# Minibinder design against a DUF3820 family protein

Target, a DUF3820 family protein: MHDLSFGLHAECLYFPRLLNDTTAPAMTPETLELLVTREMPFGKYKGRILADLPGPYLNWFAREGFPKGELGGLLALMQEIDHNGLSDLLDPLRAKHGKPKPRH

Starting binder: QILGRREWIRMLKRVEKFMERNPGRLSRRVREIVEEIKSARKIIRKLERIISRDPGASPAFKILLPFQKGYLKMLEEELEEELQ

Co-folded model of the target and the binder:
């Protein structure tokens, strides 16, 4: 069956920006959903979904190091999206989960 | 599989005719889908430019591109169904 021909989804393989990127976890459509559902568990913006974290805060992690594990990978992905002005990519996922962009 | 430029232009002409015949809620839904398609196409063009300018850029963009194309394909299928 040629469902296997959509191997582009299998290219959800890596976050090369993870702290020790010998092997990064695979990125999937579910990974992007976590950006609009997972909340920051600590710090100045505790309780905000990761997609709502300010760019300067994400940039601070990029300079100082992302946390290890899943949270660090999600923060690194969000920083890449924000840095490249791609945040509108998340709009359908925000709509799916009732998380519209903040006004400011 | 997603519509190319000529196919998209032809689809927009079909949308125009549909909206002439279907004022109201059906045209509002179709208009909403069309706007979502325009946004998705813009994002795809940006991703393609990033990947083209710097092939060594973050592999995340090579994953984001097929994700966004899948979303666009879904929108195109929804539009086709609404126009029938």
């Amino acid at each position: 069956m040629h469902d296997l021909s959509f191997g582009l989804h299998a290219e959800c393989l890596y976050f090369p920006r993870l702290l020790n990127d010998t092997t990064a976890p695979a990125m999937t459509p579910e990974t992007l959903e976590l950006l609009v559902t997972r909340e920051m568990p600590f710090g100045k913006y505790k309780g905000r979904i990761l997609a709502d974290l300010p760019g300067p805060y994400l940039n601070w992690f990029a300079r100082e190091g992302f946390p290890k594990g899943e949270l660090g990978g999600l923060l690194a992905l969000m920083q890449e999206i924000d840095h490249n002005g791609l945040s509108d990519l998340l709009d359908p996922l925000r709509a799916k989960h009732g998380k519209p962009k903040p006004r400011h | 599989q997603i519509l190319g430029r000529r196919e998209w232009i032809r689809m927009l002409k079909r949308v125009e005719k549909f909206m002439e015949r279907n004022p109201g809620r059906l045209s509002r839904r179709v208009r909403e889908i069309v706007e979502e398609i325009k946004s998705a196409r813009k994002i795809i063009r940006k991703l393609e430019r990033i990947i083209s300018r710097d092939p060594g850029a973050s592999p995340a963009f090579k994953i984001l591109l097929p994700f966004q194309k899948g979303y666009l394909k879904m929108l195109e299928e929804e539009l086709e169904e609404e126009l029938q």

All structures and outcomes here were computed by a predictive model, and none has been tested experimentally.

Candidate 1. Ile50Leu and Ala60Ile presumably made the binder superior to the starting design in predicted binding. In binder helix 2, Leu50 kept the contact with target Asn84 and added Leu86. In helix 3, Ala60 had only grazed target Met27 and Leu77, whereas the larger Ile60 packed against Phe15, Leu77 and Glu80. Fuller packing may explain the gain, although the pose also shifted. Both edits were kept, making this design the parent, the best so far.

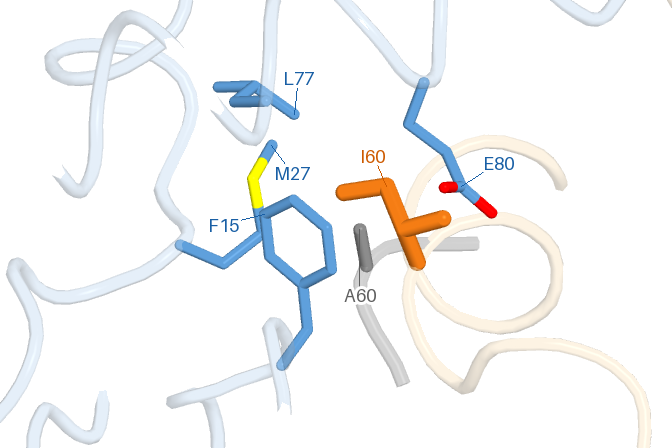
Ala60Ile near target Phe15, Met27, Leu77 and Glu80, with the old side chain gray, the new one orange and target residues blue. In every panel, a dashed line is a polar contact in that particular model; some don't hold up in repeat predictions, and the text doesn't count them.

Candidate 2. Following Leu50Phe, Phe61Tyr and Phe67Tyr, the complex showed greatly impaired predicted binding. In the parent, Leu50 and helix 3 residue Phe61 both lay against target Asn84 and Leu86, while Phe67, further along helix 3, met Pro29 and Leu32. The variant could not be placed reliably. Added bulk, or hydroxyl groups against nonpolar surface, may have been responsible. The parent stayed.

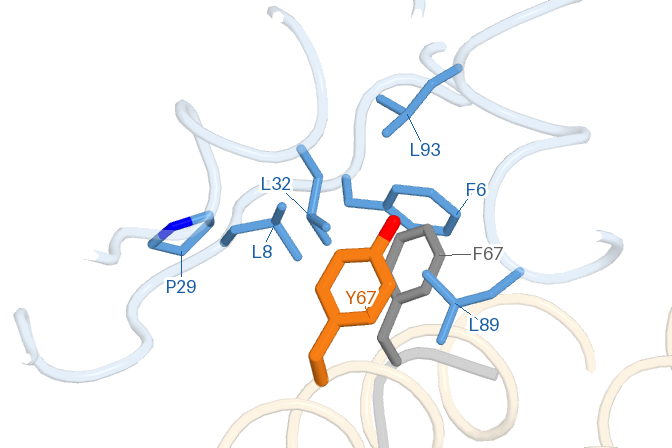
Phe67Tyr with target Pro29, Leu32, Leu89 and Leu93.

Candidate 3. With Lys46Leu and Leu64Phe in place, the binder was predicted to bind far more loosely. Lys46 in helix 2 had hydrogen-bonded to the backbone of target Gly85 and rested on Leu86, and Leu64 in helix 3 had touched target Leu32 and Leu89. No dependable pose emerged. A leucine side chain cannot donate a hydrogen bond, and phenylalanine may have crowded the target leucines. Both edits were dropped.

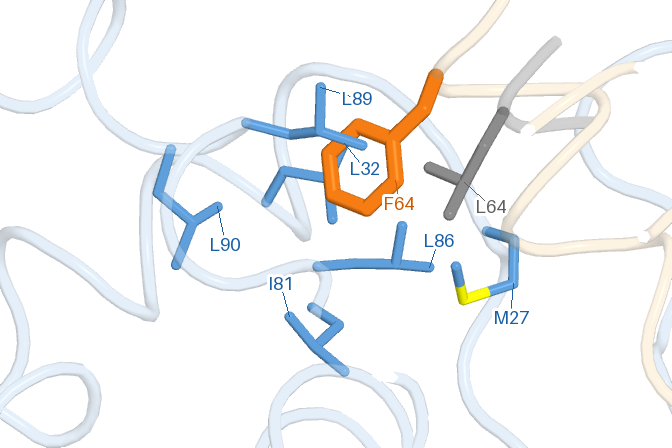
Leu64Phe among target Met27, Leu32, Ile81, Leu86, Leu89 and Leu90.

Candidate 4. Lys46Asn with Leu47Tyr was, by the predictions, a large loss for binding. The model could not settle on a pose. Asparagine is polar but perhaps too short to reach the target Gly85 backbone as lysine had, while tyrosine put a broad ring where Leu47, in helix 2, had fitted against target Leu86. Neither edit was kept.

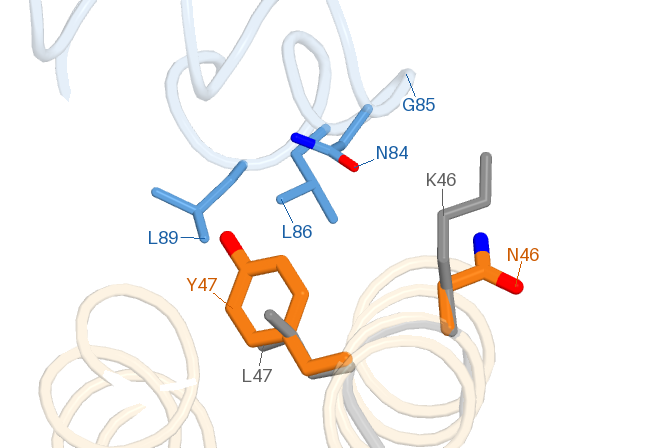
Lys46Asn and Leu47Tyr laid onto the parent's pose, near target Asn84, Gly85, Leu86 and Leu89.

Candidate 5. Leu50His and Ile60Leu in the binder sharply weakened predicted binding, leaving the pose uncertain. Histidine brought a polar ring to the site facing target Asn84 and Leu86. Leucine moved the branch point of the side chain that had met target Phe15, Leu77 and Glu80. Either change might have spoiled the fit, and the parent was retained.

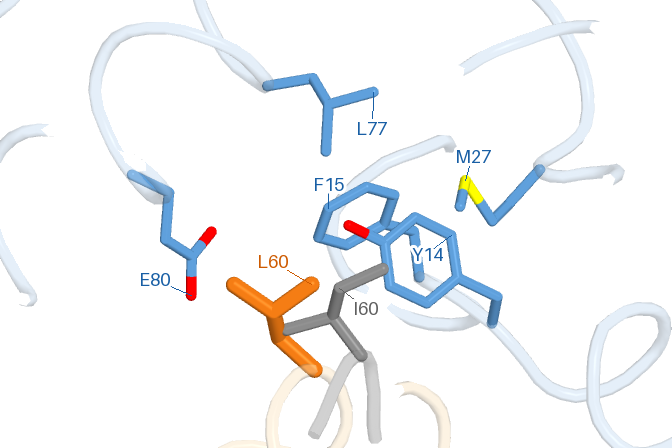
Ile60Leu beside target Tyr14, Phe15, Met27, Leu77 and Glu80.

Candidate 6. Ile43Leu and Leu47Ser presumably left the binder inferior to the parent in modelled binding. In helix 2, Leu43 kept the contacts with target Asp88 and Leu89 and added Leu86, but the small, polar Ser47 hardly reached Leu86. The pose shifted, with binder Phe67 exchanging target Pro29 for Leu93. Lost nonpolar packing at position 47 was a plausible cause. The edits were discarded.

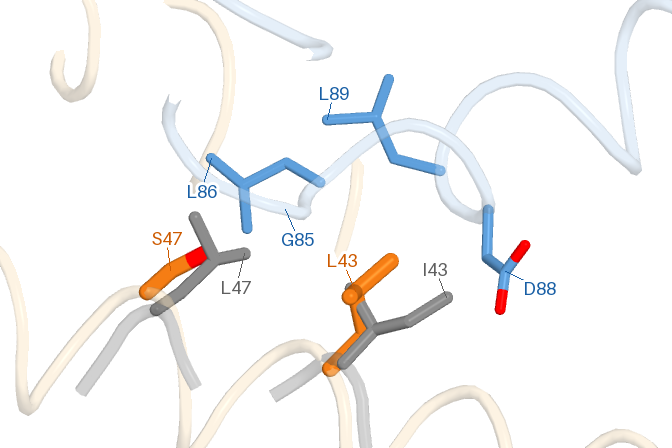
Ile43Leu and Leu47Ser facing target Gly85, Leu86, Asp88 and Leu89.

Candidate 7. After Phe67Ala and Tyr71Met, the complex showed impaired predicted binding. In helix 3, Met71 rested on target Pro92 as tyrosine had, but Ala67 made no lasting contact where phenylalanine had covered target Pro29 and Leu32. Uncovering that hydrophobic patch seemed the likelier cause, though the edits were not separated. The parent stayed.

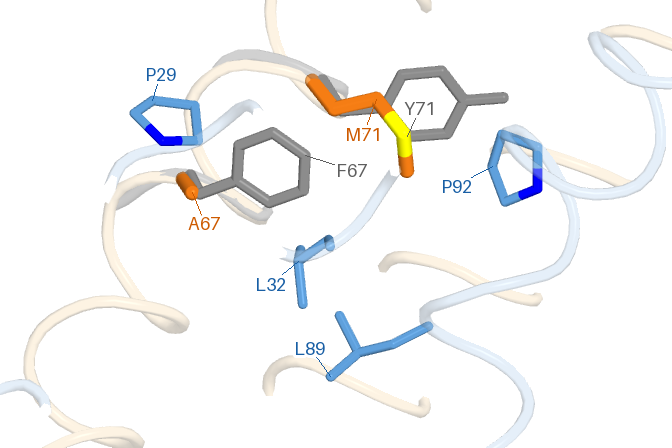
Phe67Ala and Tyr71Met with target Pro29, Leu32, Leu89 and Pro92.

Candidate 8. Once Phe61Met, Leu64Phe and Tyr71Phe were introduced, the binder was expected to bind much more loosely. The original helix 3 residues had met target Asn84 and Leu86, Leu32 and Leu89, and Pro92, respectively. All the replacements were hydrophobic, yet no reliable pose remained, suggesting that shape mattered too. Leu64Phe, shared with candidate 3, was a suspect. None was kept.

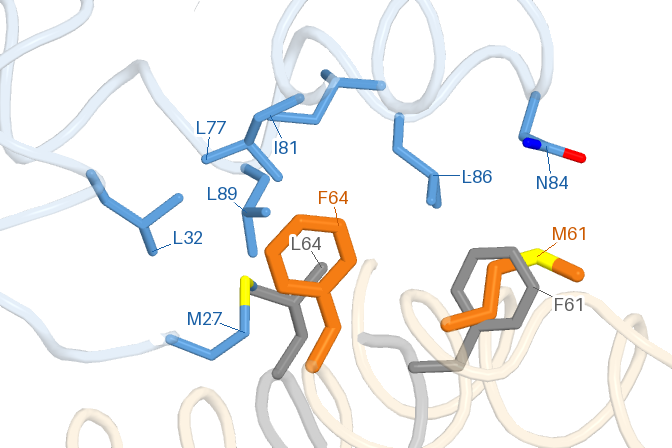
Leu64Phe and Phe61Met near target Met27, Leu32, Asn84, Leu86 and Leu89.

Candidate 9. Leu50Tyr with Ile60Val amounted to a large predicted loss for binding. Valine shortened the side chain facing target Phe15, Leu77 and Glu80, and tyrosine enlarged the one facing Asn84 and Leu86. As in candidates 2 and 5, a ring at position 50 came with an uncertain pose, hinting that this site disfavored rings. The parent was unchanged.

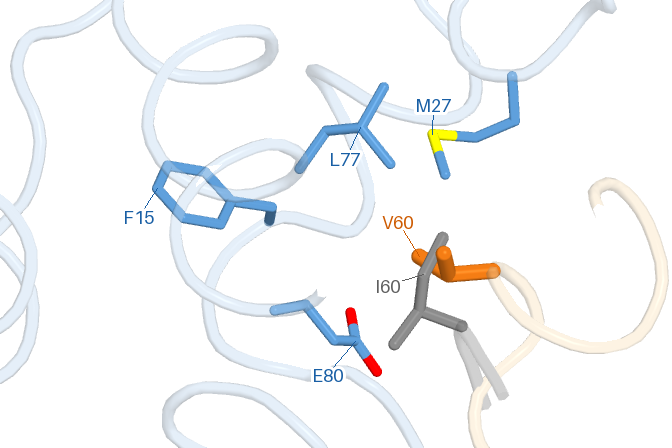
Ile60Val next to target Phe15, Met27, Leu77 and Glu80.

Candidate 10. Leu47Gln and Ile63Tyr greatly weakened computed binding, and the binder found no convincing placement. Glutamine put a polar amide where leucine had met target Leu86, echoing the serine of candidate 6. Tyrosine may also have been a poor shape for the helix 3 site where Ile63 had touched target Met27. Both were dropped.

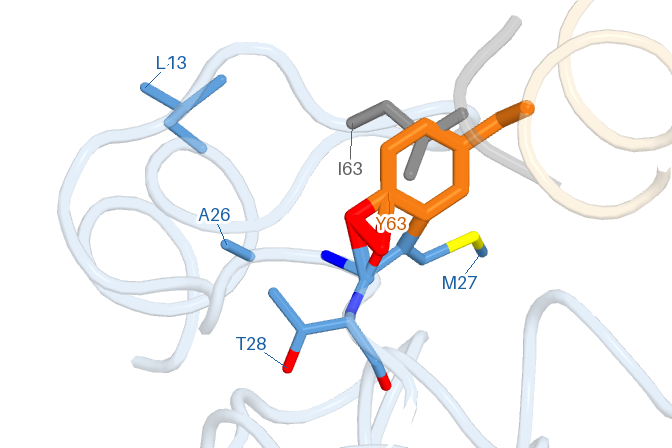
Ile63Tyr near target Leu13, Ala26, Met27 and Thr28.

Candidate 11. Glu36Val, Lys42Arg and Ile60Asn presumably made the binder superior to the parent in predicted binding. Positions 36 and 42, in helix 2, had no stable target contact before or after. Asn60 gave up target Phe15, stayed against Leu77 and hydrogen-bonded to Glu80, while binder Ile43 gained target Leu86. An amide suits a neighboring carboxylate, which may explain the gain, but no edit was isolated. This became the parent.

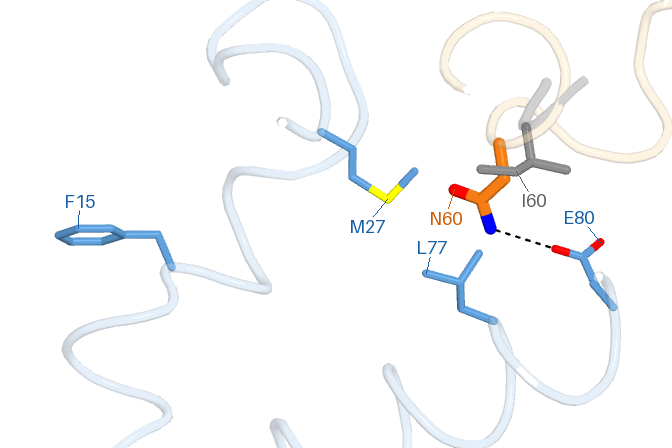
Ile60Asn with target Phe15, Met27, Leu77 and Glu80.

Candidate 12. Following Tyr71Glu and Lys73Arg, both in helix 3, the complex showed severely impaired predicted binding. Tyr71 had lain on target Pro92, whereas Lys73 had no regular partner on the target. The variant had no trustworthy pose. A negative charge near target Pro92 and its acidic neighbor Asp91 may have been unfavorable. Neither edit was carried forward.

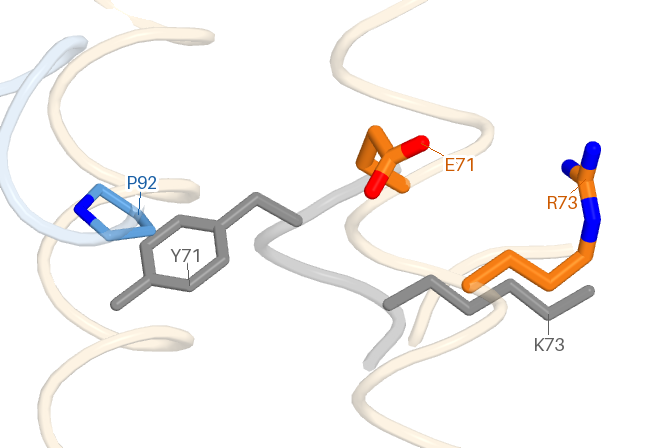
Tyr71Glu and Lys73Arg, shown with target Pro92.

Candidate 13. With Ser39Phe and Ile63Val, the binder was predicted to hold the target far more loosely, and its placement was unresolved. Ser39 in helix 2 had just brushed target Asp88, so phenylalanine may have forced nonpolar bulk against an acidic surface. Valine also shortened the side chain that had met target Met27. The parent stayed.

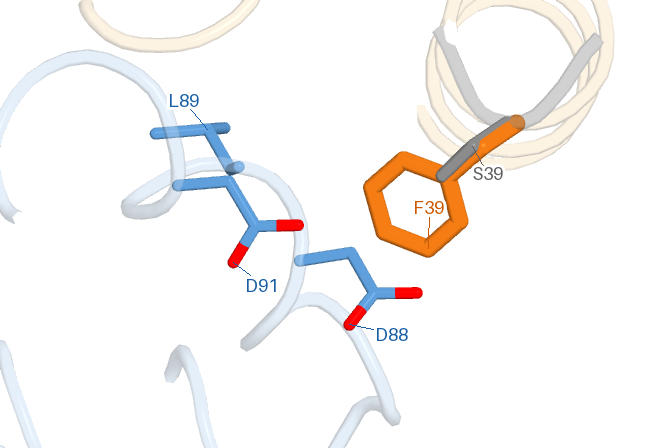
Ser39Phe laid onto the parent's pose, near target Asp88, Leu89 and Asp91.

Candidate 14. Pro66Ala with Tyr71Gln was, as modelled, a large gain for binding. The contacts did not explain it: position 66 had no persistent target contact either way, Gln71 only skimmed target Pro92, and binder Phe61 lost target Leu86. Proline lacks the backbone hydrogen that a helix uses for bonding, so alanine may have steadied helix 3, though its effect could not be separated from that of glutamine. Both edits passed into the new parent.

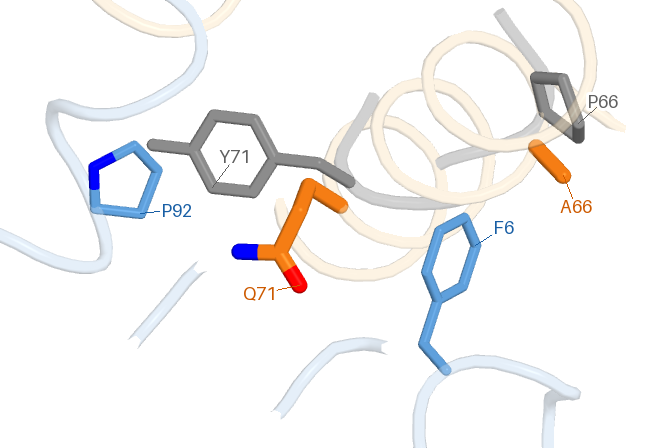
Tyr71Gln and Pro66Ala with target Phe6 and Pro92.

Candidate 15. Glu35Arg and Ile43Ala in helix 2 strengthened predicted binding. Position 35 remained without a steady contact, and Ala43 kept target Asp88 and Leu89 but released Leu86. The pose shifted: binder Val36 reached target Pro92, and binder Ser39 packed against Asp88 and hydrogen-bonded to Asp91. Binder Leu50 lost target Asn84, and Phe67 lost target Leu89. The small alanine may have let the helix settle closer, while arginine may have suited the acidic surroundings. This became the parent.

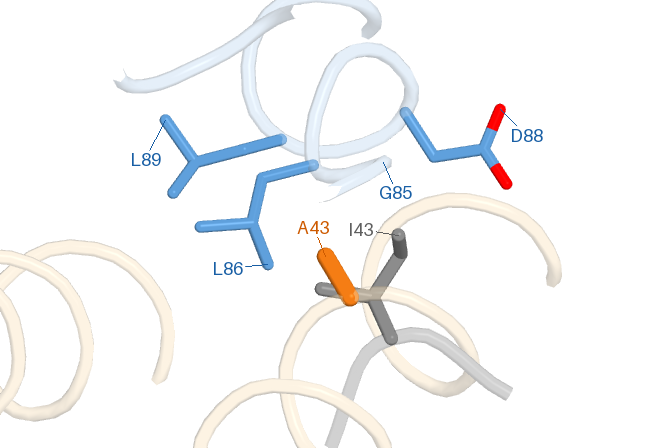
Ile43Ala facing target Gly85, Leu86, Asp88 and Leu89.

Candidate 16. Val15Gly and Ser27Arg presumably left the binder on par with the parent in computed binding. These positions, in helices 1 and 2 respectively, made no sustained target contact before or after, which probably explained the small effect. The parent was retained.

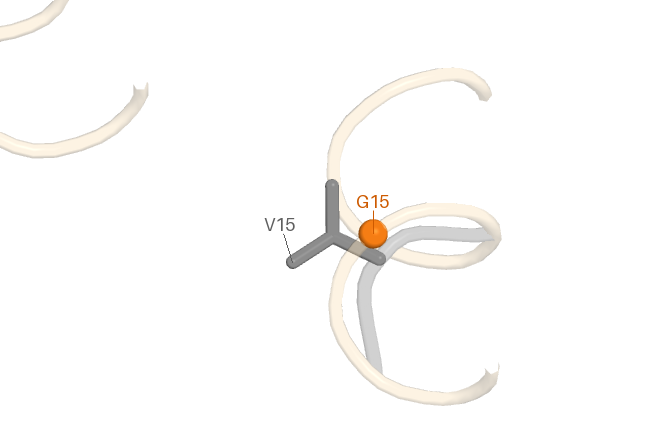
Val15Gly, with no target residue close enough to be drawn.

Candidate 17. After Leu50Met, Ile63Met and Gln71Met, the complex showed greatly impaired predicted binding. Met50 added target Asn84 to Leu86, Met63 kept target Met27 but exchanged Phe15 for Cys12, and Met71 packed against target Pro92 and Leu93, which glutamine had only grazed. These contacts offered no clear explanation, although flexible methionines can be costly to hold in place. The edits were discarded.

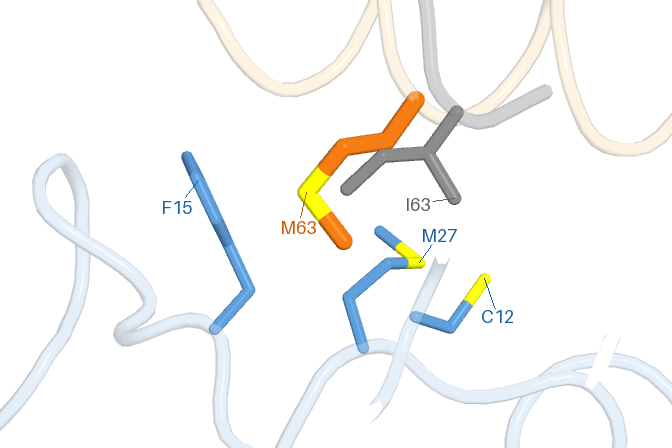
Ile63Met with target Cys12, Phe15 and Met27.

Candidate 18. Once Ala40Pro and Leu50Val were introduced, the binder was expected to bind far more loosely. Ala40 had lightly touched target Pro92, and Leu50 had rested on target Leu86. No reliable pose remained. Proline may have distorted helix 2, and valine may have been too short to reach Leu86. Neither was kept.

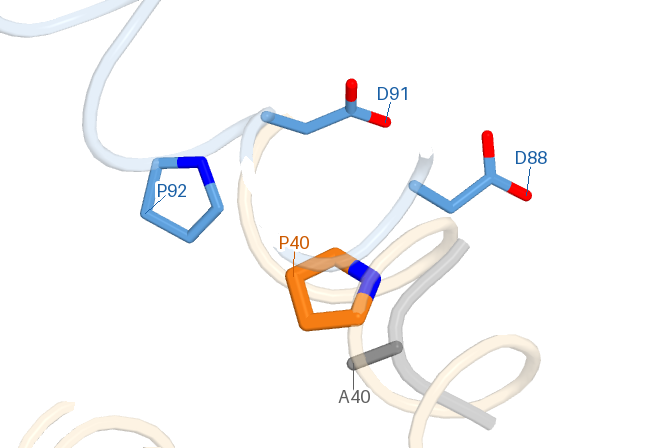
Ala40Pro near target Asp88, Asp91 and Pro92.

The best design overall was candidate 15, with a confidently modelled interface and far better predicted binding than the start. It carried Glu35Arg, Glu36Val, Lys42Arg, Ile43Ala, Ile50Leu, Ala60Asn, Pro66Ala and Tyr71Gln.

Final binder: QILGRREWIRMLKRVEKFMERNPGRLSRRVREIVRVIKSARRAIRKLERLISRDPGASPNFKILLAFQKGQLKMLEEELEEELQ

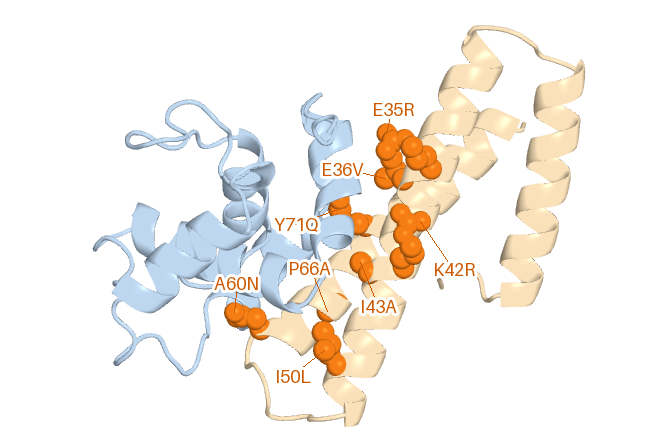
The whole final complex, with the target pale blue, the binder pale orange and side chains that differ from the start as orange spheres.

The predictions favored a closely fitted hydrophobic center across binder helices 2 and 3. Binder Leu47, Leu50 and Phe61 covered target Leu86, Leu64 met target Met27, Leu32 and Leu89, Ile63 met target Phe15 and Met27, and Phe67 covered target Pro29, Leu32 and Leu93. Binder Val36 and Leu75 rested on target Pro92.

Around that center, the favored design supplied hydrogen-bond donors and positive charge. Binder Ser58 and Asn60 bonded to target Glu80, Ser39 to target Asp91, and Lys46 and Gln68 to the backbone of target Gly85 and Leu89, respectively. Binder Arg42 formed a salt bridge with target Asp88. A small residue at binder position 43, alanine at 66 and neutral glutamine at 71 also accompanied predicted gains.

Because the edits came in groups, individual causes remained uncertain. The predictions disfavored binders with rings at positions 39, 50 or 64, polar residues at 47, replacement of Lys46, Phe61, Ile63 or Phe67, glutamate or methionine at 71, or a proline introduced into helix 2.